The target was large ribosomal subunit protein uL5 from Brucella ovis.

Target sequence: MAEAKALPRFKKLYQDNIRKALLEEFKYDNEMQIPRITKVVLNMGVGEATGDSKKPAVAAEDLAMIAGQKAVVTRARNSIATFKLREGMPIGAKVTLRQDRMYEFLDRLITIALPRVRDFRGLNPKSFDGRGNYAMGIKEHIVFPEINYDKVDQIWGMDIIVCTTAKTDDEARSLLRAFNFPFRQ

Starting minibinder sequence: QYTEDDVDDLAPIAHFHLMKRAAKLMKKLGKKPTLDDYREIAKQIDFEAVRNRVLKQIEEIEQ

Modelled complex:
Amino acid sequence: MAEAKALPRFKKLYQDNIRKALLEEFKYDNEMQIPRITKVVLNMGVGEATGDSKKPAVAAEDLAMIAGQKAVVTRARNSIATFKLREGMPIGAKVTLRQDRMYEFLDRLITIALPRVRDFRGLNPKSFDGRGNYAMGIKEHIVFPEINYDKVDQIWGMDIIVCTTAKTDDEARSLLRAFNFPFRQ
Amino acid sequence: QYTEDDVDDLAPIAHFHLMKRAAKLMKKLGKKPTLDDYREIAKQIDFEAVRNRVLKQIEEIEQ
Repeated sequence: MAEAKALPRFKKLYQDNIRKALLEEFKYDNEMQIPRITKVVLNMGVGEATGDSKKPAVAAEDLAMIAGQKAVVTRARNSIATFKLREGMPIGAKVTLRQDRMYEFLDRLITIALPRVRDFRGLNPKSFDGRGNYAMGIKEHIVFPEINYDKVDQIWGMDIIVCTTAKTDDEARSLLRAFNFPFRQ
Repeated sequence: QYTEDDVDDLAPIAHFHLMKRAAKLMKKLGKKPTLDDYREIAKQIDFEAVRNRVLKQIEEIEQ
């Protein structure tokens, strides 16, 4: 209803606190080296498990509610003569979050969604790709408050990929830990 | 038609899905995936520009 004018909480946390902490920990020579989160990509894969061509669009609607912006149906693209890999079919939905919407989503993820995960034991601290990006999975998208459990058509899992400017996994892990990502020991 | 921004967004997704499939293969077979295993799994990535970027990244990590 009323538009929020305040900086997202996690963006303020980064600007006020996290940059300084990372500078002290890694002794960067200039501010351009200090890692930051560049984008968060949300992905729901539904293609191979379903014969219903409407499932990716329904998944995209749910994903848009979670993200607060429209999502895109992902498709296997062209040119496959063989049916072996089931290419050419709609395979899911994705949305990319940047800037303020990214920080607002991360806050909801860590503060609301992750505590709702059944038997949550912490995030895997090793799920980095060697290039400063982190991936996690949510088995049931209903952990997000935007999804009405009583009205949801199907419970889907989703992938959450956090992309950063960090050059190493150690830097990326420290960045995400500073954002209170609940890594397990 | 996909743009460079689309490749930038899709490549991380494809990379982690490939790592997940490789991990399942390792668990099933009891041995570590090779670069050839990664190349075979990567054939599932439809968009050539994304596939090529993911394979390049994997090769750089394996150095």

All structures and binding outcomes described here were computed predictions, and none was measured experimentally.

With the mutation P12->L in place, the binder was predicted to bind the target far better than the starting design. In the binder's first helix, proline had rested against target C163, whereas leucine lay against target N133 and I161. Leucine probably suited this patch of strands because it offers a longer hydrophobic side chain and, unlike proline, keeps regular helical hydrogen bonding. Nearby, binder Y2 and D6 gained contacts with target V72 and K94, binder L10 moved from target K94 to T74, and binder D9 lost its salt bridge to target R98. The mutation was carried forward.

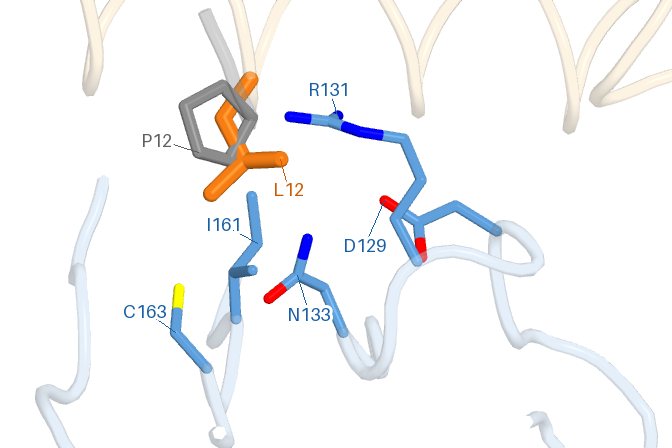
P12->L is shown with the old side chain in gray, the new one in orange, and target residues including N133, I161 and C163 in blue. Dashes in these pictures mark polar contacts in a single prediction; the discussion ignores those that don't recur across predictions.

On introducing L12->H/R21->P/E60->D, affinity was expected to fall sharply relative to the best design so far. Histidine gave up leucine's contacts with target N133 and I161 and met C163 instead. Binder P21 lost a marginal contact with target R86 and may have distorted the first helix. A backbone hydrogen bond from binder D60 to target R77 and a salt bridge from binder K20 to target D159 apparently did not compensate. The mutations were dropped.

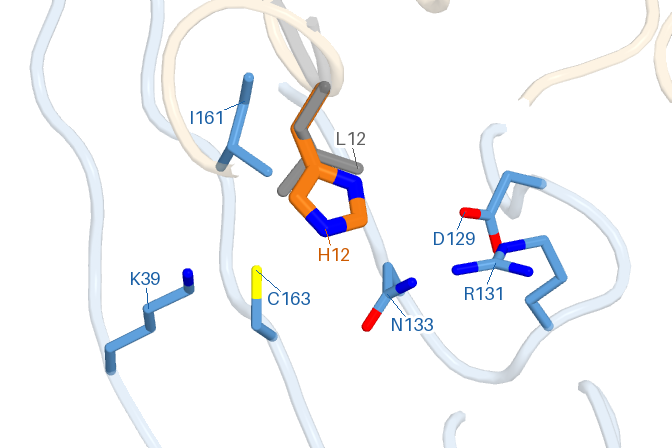
L12->H is shown with target residues including N133, I161 and C163.

The A14->T/F47->E/V54->M variant was modelled as binding much less tightly than the best design so far. In the binder's third helix, F47 had lain against target R131 and V54 against target M89, while A14 in the first helix had grazed target G88. None of the replacements held a steady contact, and the binder shifted on the target. Lost nonpolar packing was a plausible cause, although no single mutation could be blamed. None was kept.

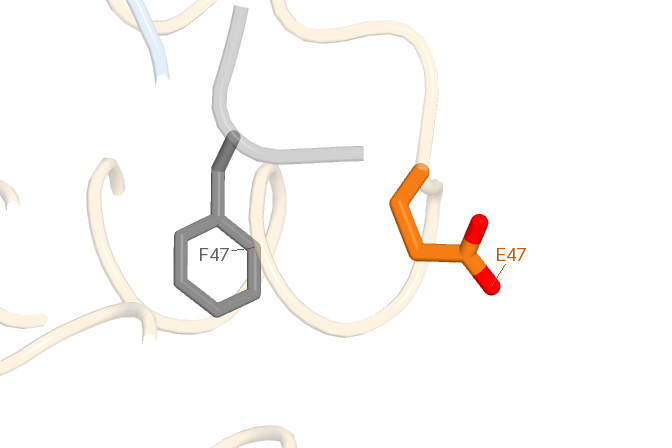
F47->E is shown with the old binder overlaid on the new pose and no target residue near enough to draw.

For T3->S/D5->E/Q57->R, the binding prediction was a loss. Binder position 3 stayed out of contact, while E5 and R57 formed salt bridges with target R98 and D129, respectively. However, binder Q57 had touched target G88 and hydrogen-bonded to the backbone of M89, and in the altered pose binder L10 and I13 also left target P90. The new charge pairs seemed a poor exchange for the hold on this target loop, and the variant was set aside.

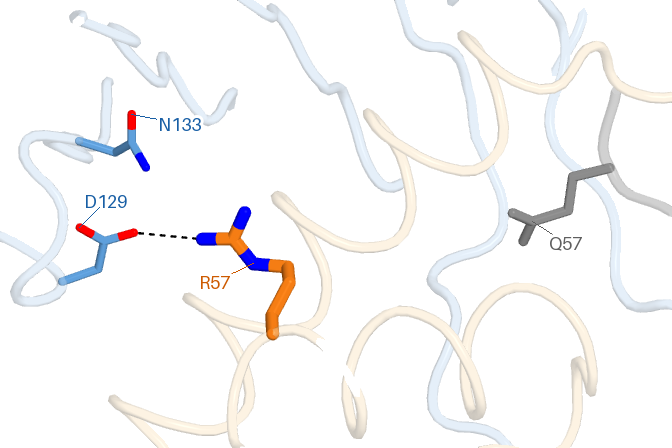
Q57->R is shown with target D129 and N133, with the old binder overlaid on the new pose.

The K43->N variant's predicted affinity stayed about level with that of the best design so far. Neither lysine nor asparagine at this site in the binder's second helix made lasting contact with the target, which probably explains why removing the charge mattered little. K43 was retained.

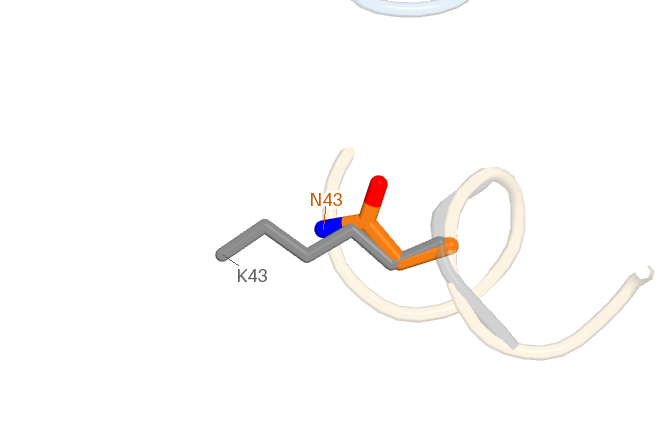
K43->N is shown with no target residue close enough to draw.

Between the best design so far and the Y2->E/F16->M/Y38->L variant, the better predicted binder was the former, by a wide margin. The variant could not be placed reliably on the target, so only the old contacts could be read. Binder Y2 had touched target V72 and hydrogen-bonded to the V73 backbone. Binder F16 had sat among target D129, N133, Y134, A135 and I161, and binder Y38 had hydrogen-bonded to target N124 while leaning on K126. Removing three aromatic rings probably weakened three separate anchors at once, and the mutations were discarded.

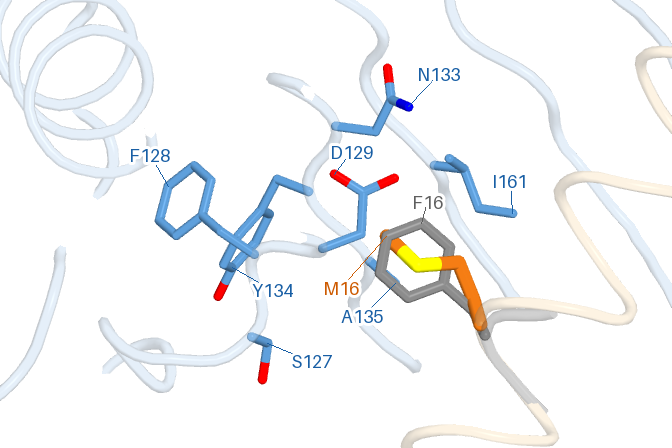
F16->M is shown with target residues including D129, N133, Y134, A135 and I161.

With Y2->A/D5->P/I13->V in place, the binder was predicted to bind far worse. Binder I13 had spanned target V41, N43, P90 and I161, but the shorter valine met only the polar N43 and D159. Binder A2 scarcely reached target V72, and P5 had no steady partner. The pose changed, taking binder L10 off target M89 and P90. The smaller side chains may have left hydrophobic surface uncovered, and the step was not carried forward.

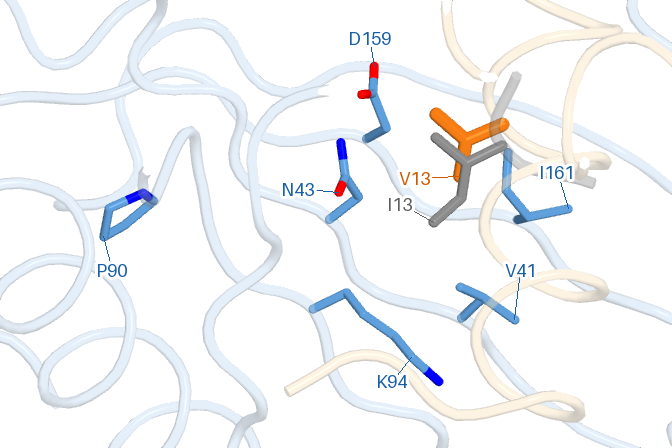
I13->V is shown with target residues including V41, N43, P90, D159 and I161.

In the case of Y2->W/L12->Y/A42->H, affinity was expected to decrease greatly. Each larger side chain still found partners: binder W2 met target V72 and T74, binder Y12 met target K39, I161 and C163, and binder H42 met target D129 and G130. Yet position 12 no longer reached target N133, and the binder moved, separating its L10 and V54 from target P90 and M89. The added bulk may have kept the helices from seating as before. The best design so far was unchanged.

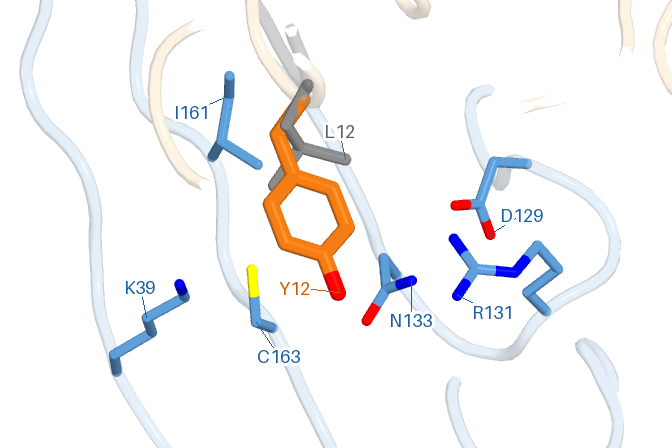
L12->Y is shown with target residues including K39, N133, I161 and C163.

The L18->Y/R21->Q/Y38->D variant was computed to bind far less tightly than the best design so far. Binder Y18 gained contacts with target R86 and E87 and a hydrogen bond to the G88 backbone, and binder Q21 bonded to the backbone of target R86. In contrast, binder D38 lost tyrosine's hold on target N124 and K126, and binder P33 and L35 also released K126. Aspartate was probably too short to replace the ring, and the loss around the second helix may have outweighed the gains along the first. The mutations were not kept.

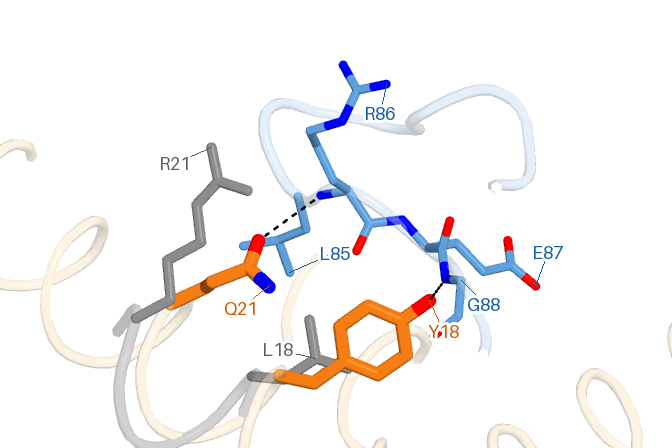
L18->Y/R21->Q is shown with target L85, R86, E87 and G88.

For A23->V/L29->K/L35->K, the binding prediction was a gain. Binder positions 23 and 29 had no steady target contact before or after. In the second helix, K35 kept leucine's contact with target K126 and added one with target R173, although this brought two positive charges close together. The contacts did not readily explain the improvement, and no mutation was tested alone. All three were carried forward with P12->L.

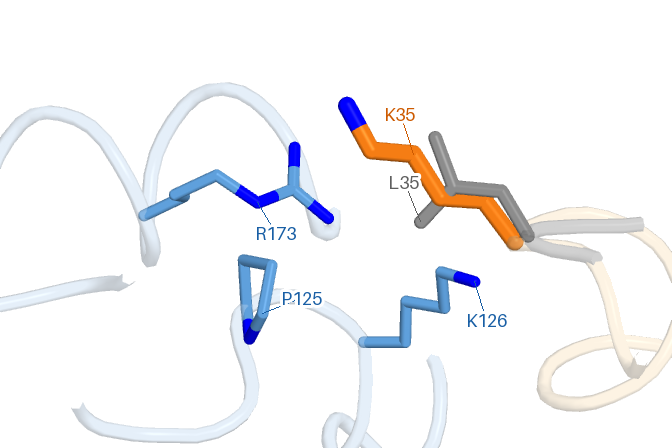
L35->K is shown with target P125, K126 and R173.

The D6->N/D9->E/F16->V variant's predicted affinity fell steeply from that of the new best design so far. Binder E9 preserved the salt bridges to target K39 and K94 and added one to R98, but the neutral binder N6 lost its bridge to target K94. Binder V16 touched only target A135 and I161, giving up D129, N133 and Y134. Binder Y2 and D5 lost contacts too. An underfilled site at position 16 and a looser N-terminal end were both plausible causes, and the variant was dropped.

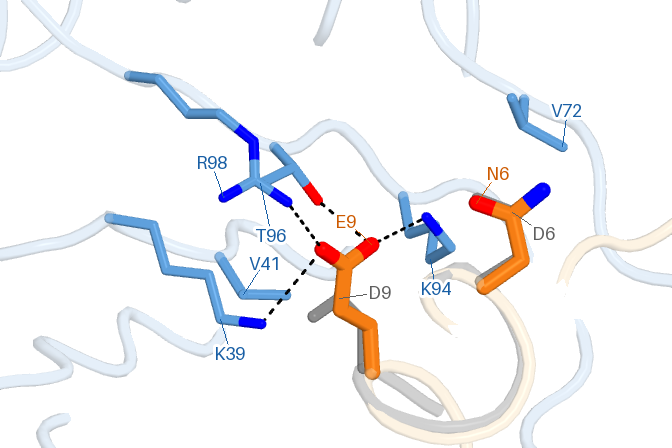
D6->N/D9->E is shown with target residues including K39, K94, T96 and R98.

Of the best design so far and the D9->F/K35->T/I61->E variant, the former was by far the stronger predicted binder. Binder F9 lay against target V41, N43 and K94, but could not reproduce aspartate's salt bridges to target K39 and K94 or its hydrogen bond to T96. Binder T35 only brushed target K126 and R173, and binder E61 lost isoleucine's packing against target A76 and R77. The pose also shifted. A nonpolar ring probably suited the two target lysines poorly, though the other losses may have contributed. None of the mutations was retained.

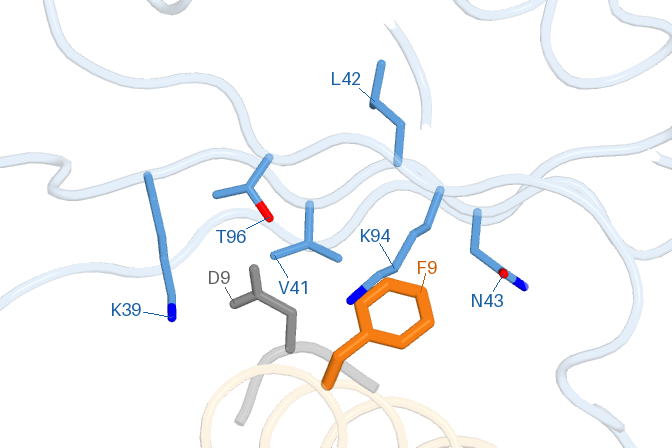
D9->F is shown with target residues including K39, V41, N43, K94 and T96.

With D6->Q/Y38->D/Q57->I in place, the binder was expected to bind much worse. Binder Q6 lacked the charge to pair with target K94, and D38 again made no steady contact, leaving target N124, K126 and S127. Binder I57 touched target M89, but its side chain could not hydrogen-bond to that residue's backbone as glutamine had. Each mutation thus removed a polar interaction, which together may account for the result. The step was not adopted.

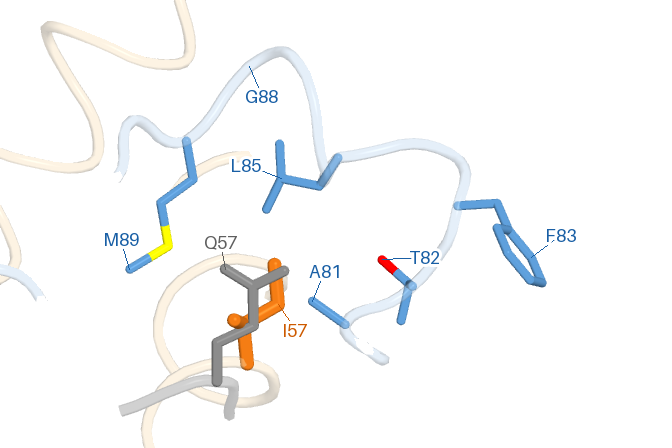
Q57->I is shown with target residues including F83, L85, G88 and M89.

Following D9->H/L10->K/I13->V, affinity was predicted to drop markedly. Binder H9 kept a hydrogen bond to target T96 but formed neither salt bridge. Binder L10 had nestled against target T74, M89 and P90, whereas lysine only skimmed T74 and R75, and binder V13 retained just target N43. The binder changed position, probably because its first helix had lost both charge pairing and hydrophobic fit. These mutations were also left behind.

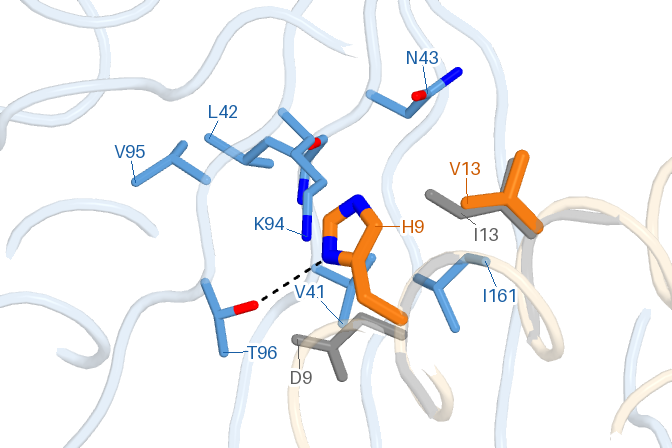
D9->H/I13->V is shown with target residues including V41, N43, K94, T96 and I161.

The L12->F/K35->L/A42->I variant was modelled as binding far less tightly than the best design so far. Binder F12 touched target I161 and C163 but, like proline, histidine and tyrosine before it, missed N133, suggesting that shape mattered here as well as hydrophobicity. Binder L35 barely reached target K126 and R173, binder I42 met target G130 in addition to D129, and binder Y38 lost target S127. The individual effects could not be separated, and the variant was discarded.

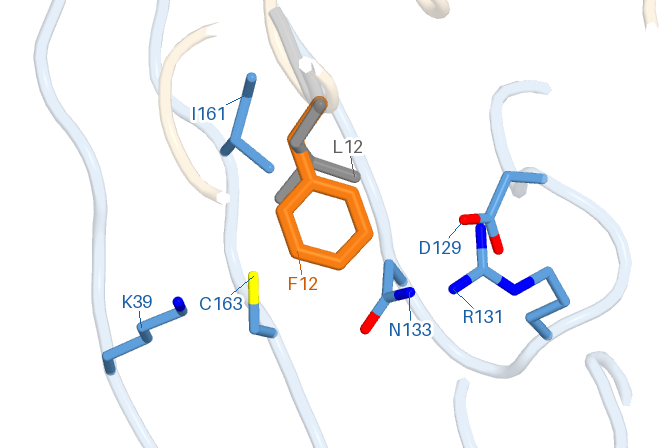
L12->F is shown with target residues including N133, I161 and C163.

For R21->Y, the binding prediction was essentially no change. Binder R21, in the first helix, had placed a positive charge near target R86, and tyrosine replaced that arrangement with a packing contact. The exchange looked chemically favorable, but solvent may already have screened the repulsion. R21 was retained.

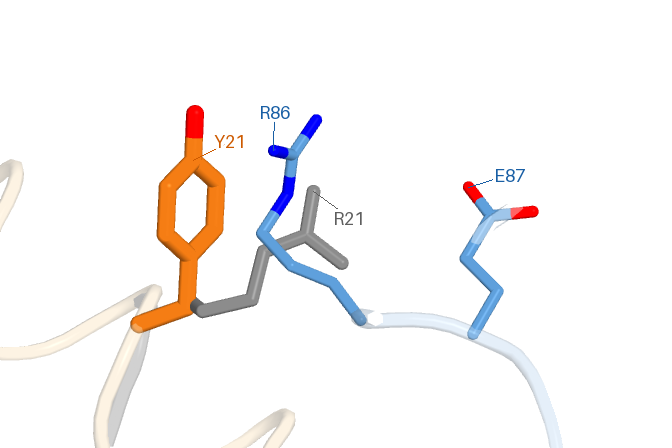
R21->Y is shown with target R86 and E87.

The H17->R/F47->D/R53->M variant's computed affinity decreased greatly. Binder R17 turned a hydrogen bond with target D159 into a salt bridge, and binder D47 paired with target R77 in place of phenylalanine's packing against target R131. Binder M53 lost arginine's contact with target E87. The pose shifted, pulling binder L10 from target P90 and binder L12 from target N133. New salt bridges again seemed unable to offset disturbed packing, and the mutations were not kept.

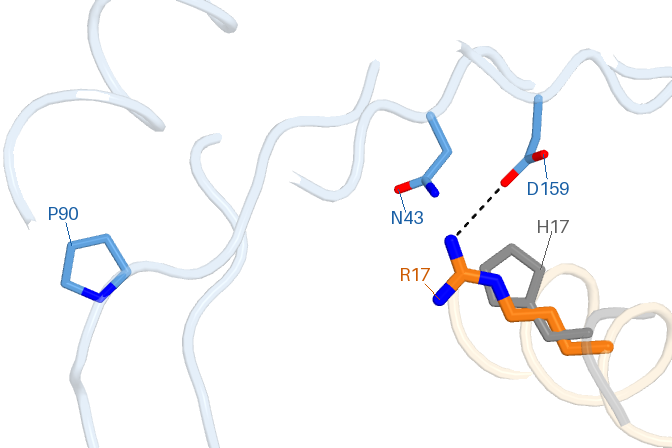
H17->R is shown with target N43, P90 and D159.

The best design overall carried P12->L/A23->V/L29->K/L35->K. It was predicted to bind far better than the starting design, with a confidently modelled interface.

Final minibinder sequence: QYTEDDVDDLALIAHFHLMKRAVKLMKKKGKKPTKDDYREIAKQIDFEAVRNRVLKQIEEIEQ

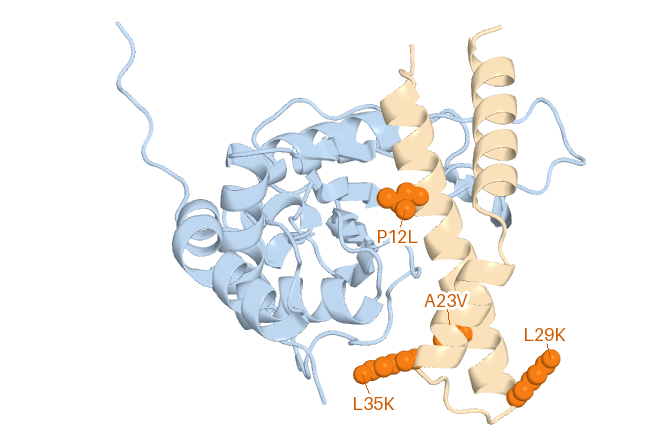
The final complex is shown with the target in pale blue, the binder in pale orange, and side chains that differ from the start as orange spheres.

Taken together, the predictions favored a binder whose first helix laid closely fitting hydrophobic side chains across the target's strands and adjoining loops. The clearest evidence was for leucine at binder position 12, against target N133 and I161, the only improvement traced to one mutation. The other preferences were inferred from combined mutations. They included binder L10 against target T74, M89 and P90, binder I13 against target V41, N43, P90 and I161, and the ring of binder F16 among target D129, N133, Y134, A135 and I161. Beside this core, the favored designs kept acidic residues, with binder D9 pairing with target K39 and K94 and binder D6 with target K94.

Around the edges, the predictions favored tyrosines at binder positions 2 and 38, which both packed and hydrogen-bonded near target V72 and N124, respectively. They also favored nonpolar binder F47, V54 and I61 on the target's loops, and a hydrogen-bonding Q57 at the backbone of target M89. Binder V23, K29 and K35 were supported only as a group, while single mutations at positions 21 and 43 made little difference. Disfavored variants included those with proline or aromatic rings at binder position 12, smaller side chains at 13 or 16, no negative charge at 6 or 9, or acidic residues at 38 or 47. Extra salt bridges did not improve predicted binding in variants that lost the packing around target M89 and P90.